Mutating a minibinder against a Bacillus thuringiensis protein

The surface covered by this binder runs along the target's N-terminal helix, which is hydrophobic at first and then basic, and continues across strands and loops rich in aromatic and charged side chains. The target is an uncharacterized 13.4 kDa protein from Bacillus thuringiensis, and the binder is a 79-residue minibinder with a long N-terminal loop and two helices.

Target sequence: MMAIFISIVLVVSFVLFNRVQAKKSIYNYIARQGIQESQLKYIDFHKDFKMGGYWLAVYVEGENPDIYYEYSYQDKKVNFQAYFNSEKAIKKKMWGGSGLTEIEMKKLKYPPLQ

Starting design: NDFERYPGLYPEDEPKTPEEIELFARLDELSEAIDELEDFIADHPEEVTPEDVLRLAELLAELARYERMYDEAVARGQQ

The predicted pose of the binder on its target:
């Protein structure tokens, strides 16, 4: 009985800690790109149940309206990829589309760090 | 759409059999419920009840059960 309750508390606490760390790490990456929080539109932050970790999709005000930014947090690392999708889809948080190439990523208003 | 609300599945993981499709739908529903509850608990800790914590633990356990069932169904479909 006691061991079951302790296990539940530990699992829940671990999950919540990881979610908080993921959000903080992603927002730190965004800030380091020079993006202000007021520029973030249609924010969608979710757990990645297949790969583990978390991801965030967002439109950055001032960027091409057919490009959205996606961040993933896995293994204590933030990865950034931008995608082409229609402005209509992005406004509805219907993510997807095609990933930008490395060359196209360098031409973004807020390119990848490093 | 190439990405779902919860992008835990990629094209190579796409469900193929009726069993896989049904189990994936259950996983998607559980994933959404867990995500919403985690967000509530993380963002509003002073409003959280013991029942909310138990509910999250129950959903996590159920997700693990369905993930196992889905993996087994995928293995069967490959044979």

All structures and effects on binding described here are computed, not measured. Each design is made from, and compared with, the best one so far, called the working design.

Design 1 carries Gly8Arg in the binder's loop. The starting design cannot be placed reliably on the target, so the glycine has no assignable partner. Predicted binding is unchanged. Arg8 lies against target Met51, apparently to little effect, and the mutation is dropped.

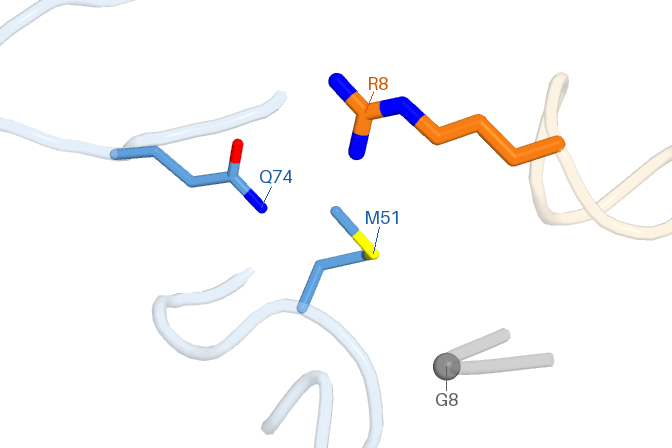
Gly8Arg near target Met51 and Gln74, with the old binder laid onto the new pose, the old side chain gray, the new one orange and target residues blue. Throughout, dashed lines are the polar contacts of just the one model drawn; the description keeps to bonds found in a majority of the models.

Design 2 combines Arg5Gly and Tyr10Lys in the loop with Ile41Met in the first helix, again with no dependable earlier contacts. It ranks far higher and becomes the working design. Met41 rests on target Leu16, while Gly5 and Lys10 have no lasting partners. Flexible, nonpolar methionine plausibly suits the target's hydrophobic helix, but its effect cannot be separated from those of the loop mutations.

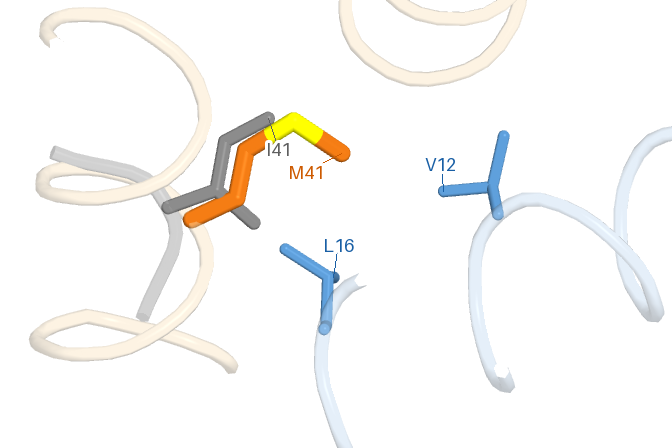
Ile41Met with target Val12 and Leu16.

Design 3 makes Pro7Leu, Glu38Trp and Asp39Glu. Loop residue Pro7 sits against target Trp55 and Trp95. In the first helix, Glu38 touches target Val15, Leu16 and Arg19, forms salt bridges with Arg19 and Lys47, and hydrogen-bonds to Tyr54, while Asp39 pairs with target Lys23. The design ranks far worse and is discarded. The binder no longer has a credible placement. Losing an acid between two basic residues is a likely cause, though no mutation is tested alone.

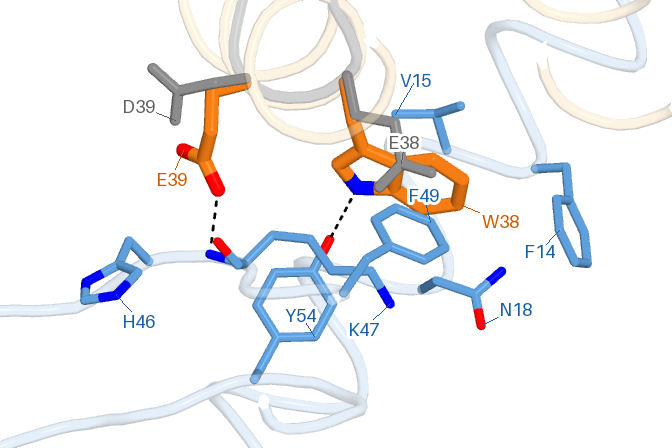
Glu38Trp and Asp39Glu near target Phe14, Val15, Asn18, His46, Lys47, Phe49 and Tyr54, with the old binder overlaid on the new pose.

Design 4 introduces Ala42Ile in the first helix, where alanine only grazes target Leu16, Arg19 and Val20. Predicted binding is greatly improved, and Ile42 is carried forward. It nestles against the same residues, suggesting that the larger, branched side chain fills space that alanine leaves open. The binder's loop also gains contacts with target Trp55, Glu70 and Tyr83, while Glu38 leaves target Val15.

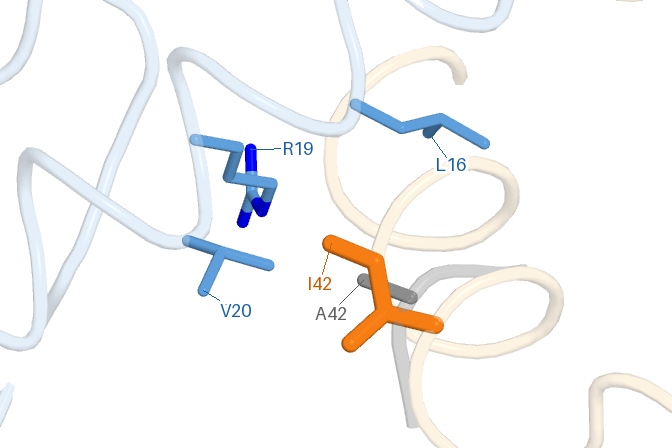
Ala42Ile with target Leu16, Arg19 and Val20.

Design 5 tests Pro7Asn, replacing a proline that now touches target Trp55, Glu70 and Trp95. The mutation is predicted to be tolerated, but is not kept. Asn7 retains only Trp55, and binder Tyr6 loses target Phe49 and Trp55. New contacts from binder Phe3 to target Ser98 and Gly99 may compensate.

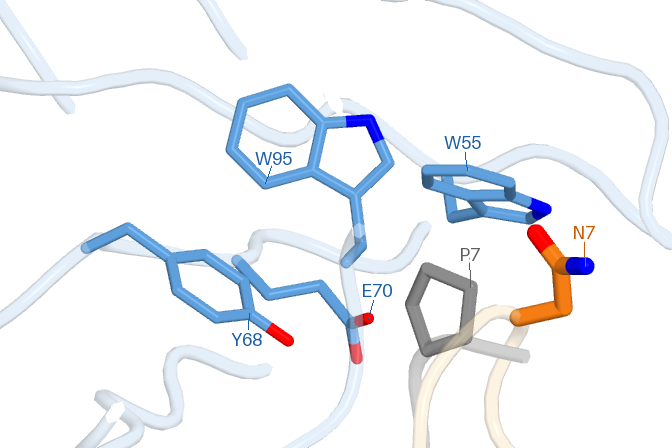
Pro7Asn with target Trp55, Tyr68, Glu70 and Trp95.

Design 6 joins Leu27Val in the first helix with Leu56Ala and Glu67Ile in the second. Leu27 contacts target Phe49, Leu56 contacts target Val12, and Glu67 just brushes Phe49. It ranks lower, so the working design stands. Each new residue touches its predecessor's partner, but binder Glu38 loses its hydrogen bond to target Tyr54 and binder Pro50 leaves target Phe5. Shortening both leucines may loosen the hydrophobic fit more than gains elsewhere can repay.

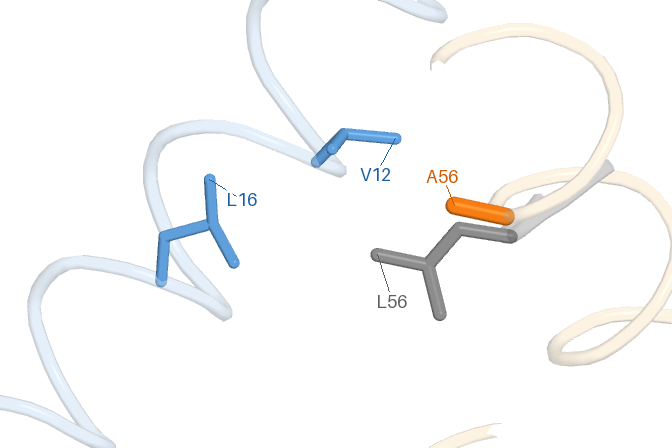
Leu56Ala with target Val12 and Leu16.

Design 7 makes Glu67Lys alone, at the glutamate that scarcely reaches target Phe49. It ranks slightly better and becomes the working design. Lys67 lies along target Phe49 and Lys50, and binder Ile34 now meets target Lys47. With another lysine as its neighbor, the small benefit probably reflects packing by its long carbon chain more than charge attraction.

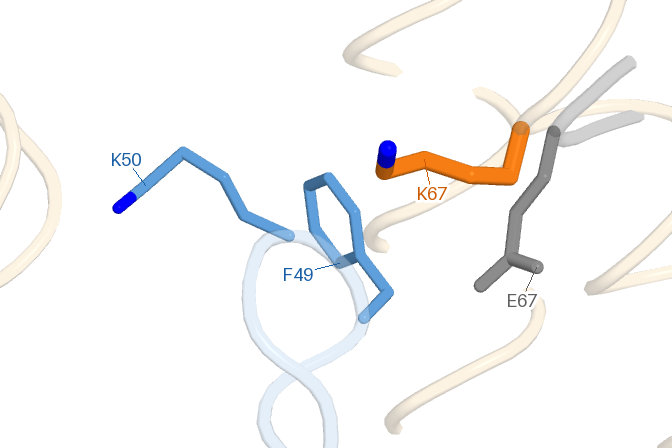
Glu67Lys with target Phe49 and Lys50.

Design 8 carries Glu4Ser, at a loop residue resting on target Met94. Predicted binding is essentially unchanged, and Glu4 stays. Ser4 keeps the Met94 contact and makes backbone-to-backbone hydrogen bonds with target Trp95 and Gly96. Binder Tyr6 loses its packing against target Trp55, which may offset them.

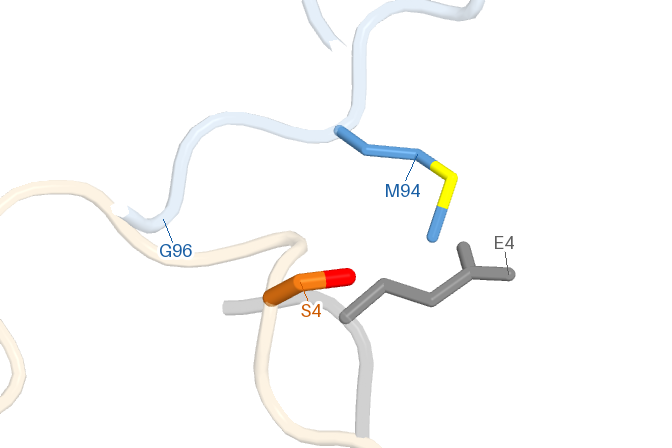
Glu4Ser with target Met94 and Gly96.

Design 9 changes the same neighbor of target Met94 through Glu4Pro. It ranks level with the working design and is not adopted. The binder shifts, bringing Pro4 against target Tyr42 and Tyr59 while its Tyr6 and Pro7 lose their packing with target Trp55. The loop seems to exchange one aromatic patch for another of similar worth.

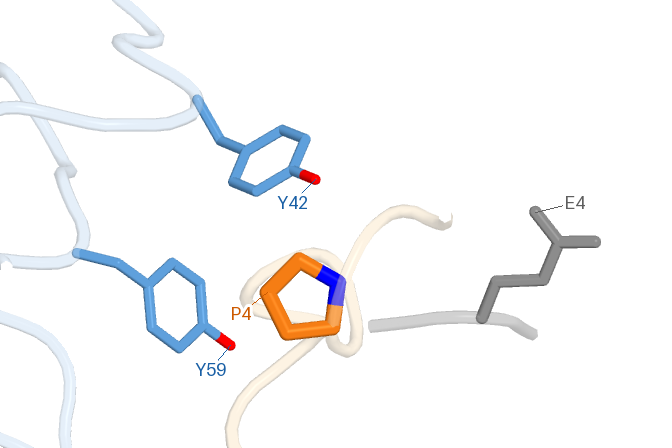
Glu4Pro near target Tyr42 and Tyr59, with the old binder overlaid on the new pose.

Design 10 combines Leu9Glu, Ile42Trp and Lys67Ile. Loop residue Leu9 touches target Lys50, Ile42 sits among target Leu16, Arg19 and Val20, and Lys67 meets target Phe49 and Lys50. Predicted binding is sharply reduced, and none is retained. The model cannot settle on a binding arrangement. Tryptophan may be too bulky for the space isoleucine fills, although the other mutations could share the blame.

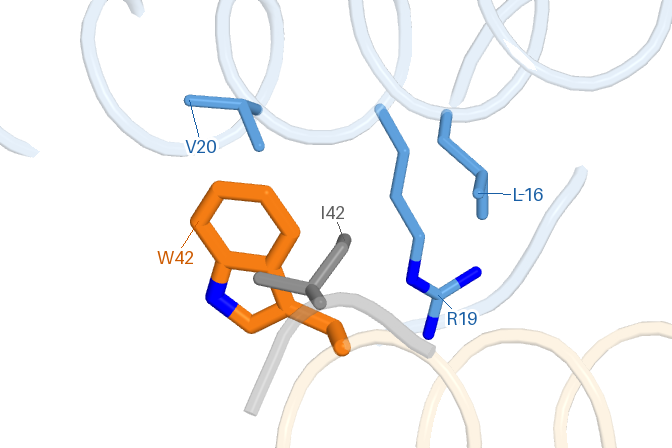
Ile42Trp with target Leu16, Arg19 and Val20.

Design 11 makes Tyr6Leu, Gly8Arg and Glu38Leu. Tyr6 hydrogen-bonds to target Asp48, Trp55 and the Lys47 backbone, and leans on Phe49, Lys50 and Trp55. The Gly8 backbone bonds to target Glu70, and Glu38 engages target Leu16, Arg19, Lys47 and Tyr54. The design ranks far lower and is set aside. In a shifted pose, Leu6 moves to target Lys93, Met94 and Trp95, and Arg8 finds target Asp44 and His46. Leu38 touches target Val15, Leu16 and Arg19 but cannot make glutamate's polar bonds, which plausibly explains part of the loss.

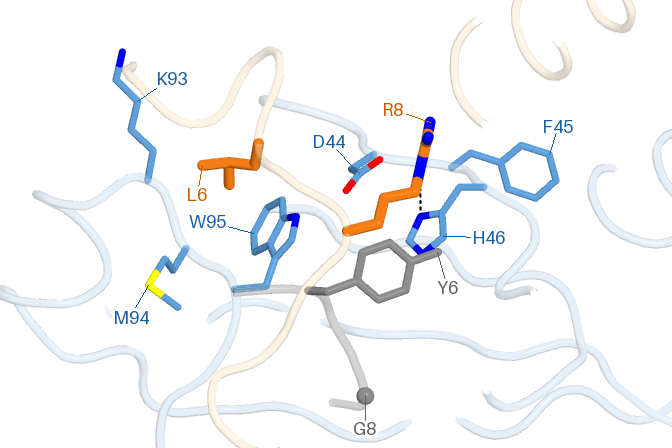
Tyr6Leu and Gly8Arg near target Asp44, Phe45, His46, Lys93, Met94 and Trp95, with the old binder overlaid on the new pose.

Design 12 introduces Ser31Gln in the first helix, where serine lightly touches target Lys47 and Phe49. Its rank is about the same, so Ser31 remains. Gln31 reaches target His46, Lys47 and Phe49, hydrogen-bonding to His46 and the Phe49 backbone. However, the binder shifts and its loop loses packing against target Phe49 and Trp55, perhaps cancelling the gain.

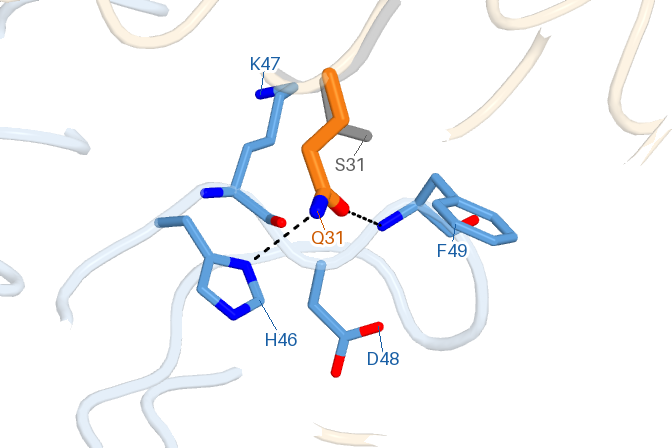
Ser31Gln with target His46, Lys47, Asp48 and Phe49.

Design 13 tests Pro7Phe at the proline beside target Trp55, Glu70 and Trp95. The mutation is predicted to be neutral and is left out. Phe7 spreads across target Ala57, Tyr68, Glu70, Tyr83, Trp95 and Gly96, while binder Tyr6, Asp35 and Leu56 each lose some packing. Accommodating the ring may cost as much as it adds.

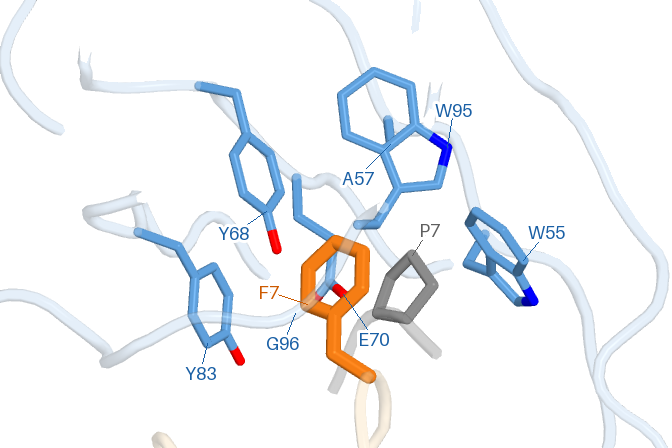
Pro7Phe with target Trp55, Ala57, Tyr68, Glu70, Tyr83, Trp95 and Gly96.

Design 14 combines Glu4Pro, Tyr6Phe and Phe24Tyr. Glu4 touches target Met94, Tyr6 engages target Lys47 through Lys50 and Trp55, and Phe24 in the first helix meets target Phe49. Predicted binding is about unchanged, and the working design stands. Tyr24 keeps Phe49, but the pose shifts: Pro4 skims target Asn85, and Phe6 settles against target Tyr42, Asp44, Ala57, Val58, Tyr59 and Tyr68. This new packing may make up for the tyrosine's lost hydrogen bonds.

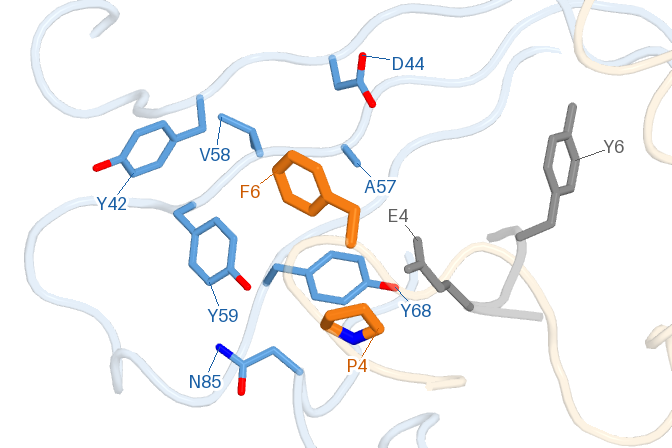
Tyr6Phe and Glu4Pro near target Tyr42, Asp44, Ala57, Val58, Tyr59, Tyr68 and Asn85, with the old binder overlaid on the new pose.

Design 15 makes Glu38Ala, Ile42Val and Leu54Glu. Glu38 bonds to target Arg19, Lys47 and Tyr54, Ile42 contacts target Leu16, Arg19 and Val20, and Leu54 in the second helix covers target Phe5 and Ile8. The design ranks far worse and is dropped. With the binder displaced, Ala38 merely touches Arg19, Val42 keeps only Leu16 and Val20, and Glu54 has no stable partner. Lost salt bridges, thinner packing and a charge facing a hydrophobic patch could all contribute.

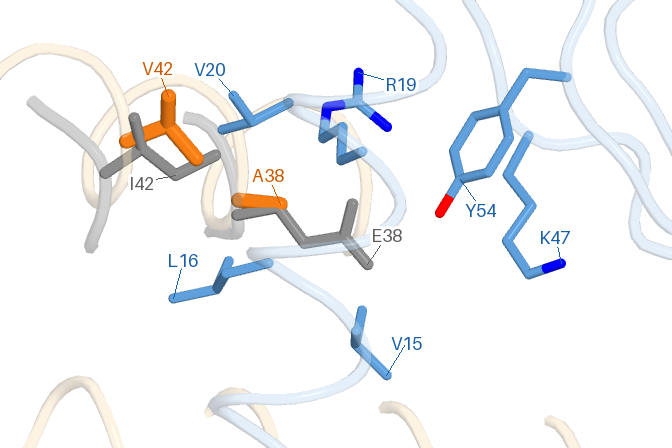
Glu38Ala and Ile42Val with target Val15, Leu16, Arg19, Val20, Lys47 and Tyr54.

The best overall is design 7, carrying Arg5Gly, Tyr10Lys, Ile41Met, Ala42Ile and Glu67Lys. It ranks far above the start, and its interface is predicted with confidence.

Final design: NDFEGYPGLKPEDEPKTPEEIELFARLDELSEAIDELEDFMIDHPEEVTPEDVLRLAELLAELARYKRMYDEAVARGQQ

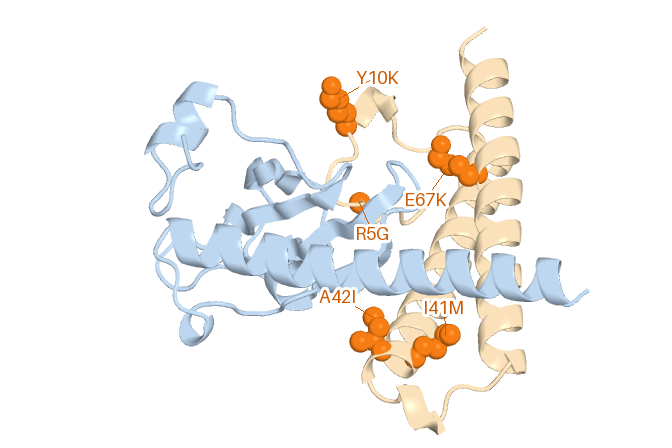
The final complex, with the target pale blue, the binder pale orange and side chains that differ from the start as orange spheres.

The predictions favor a binder that covers the target's helix with nonpolar side chains: Pro50, Val53, Leu54, Leu56 and Leu60 over the stretch from target Phe5 to Val15, then Met41 and Ile42 around target Leu16. Isoleucine at 42 has the clearest individual support. Beside this strip, the favored design places the acids Asp35, Glu38 and Asp39 against target Arg19, Lys23 and Lys47. It also surrounds target Phe49 with Phe24, Leu27, Leu63 and the long chain of Lys67. The loop is more permissive, accepting varied residues at binder positions 4 and 7, and either tyrosine or phenylalanine at 6, though extra contacts there do not by themselves raise the rank.

The predictions argue against replacing binder Glu38, putting tryptophan or a smaller side chain at 42, shortening Leu27 and Leu56, or charging position 54. Apart from the comparison of alanine with isoleucine at 42, these cautions rest on combined mutations, so each one's individual cost remains uncertain.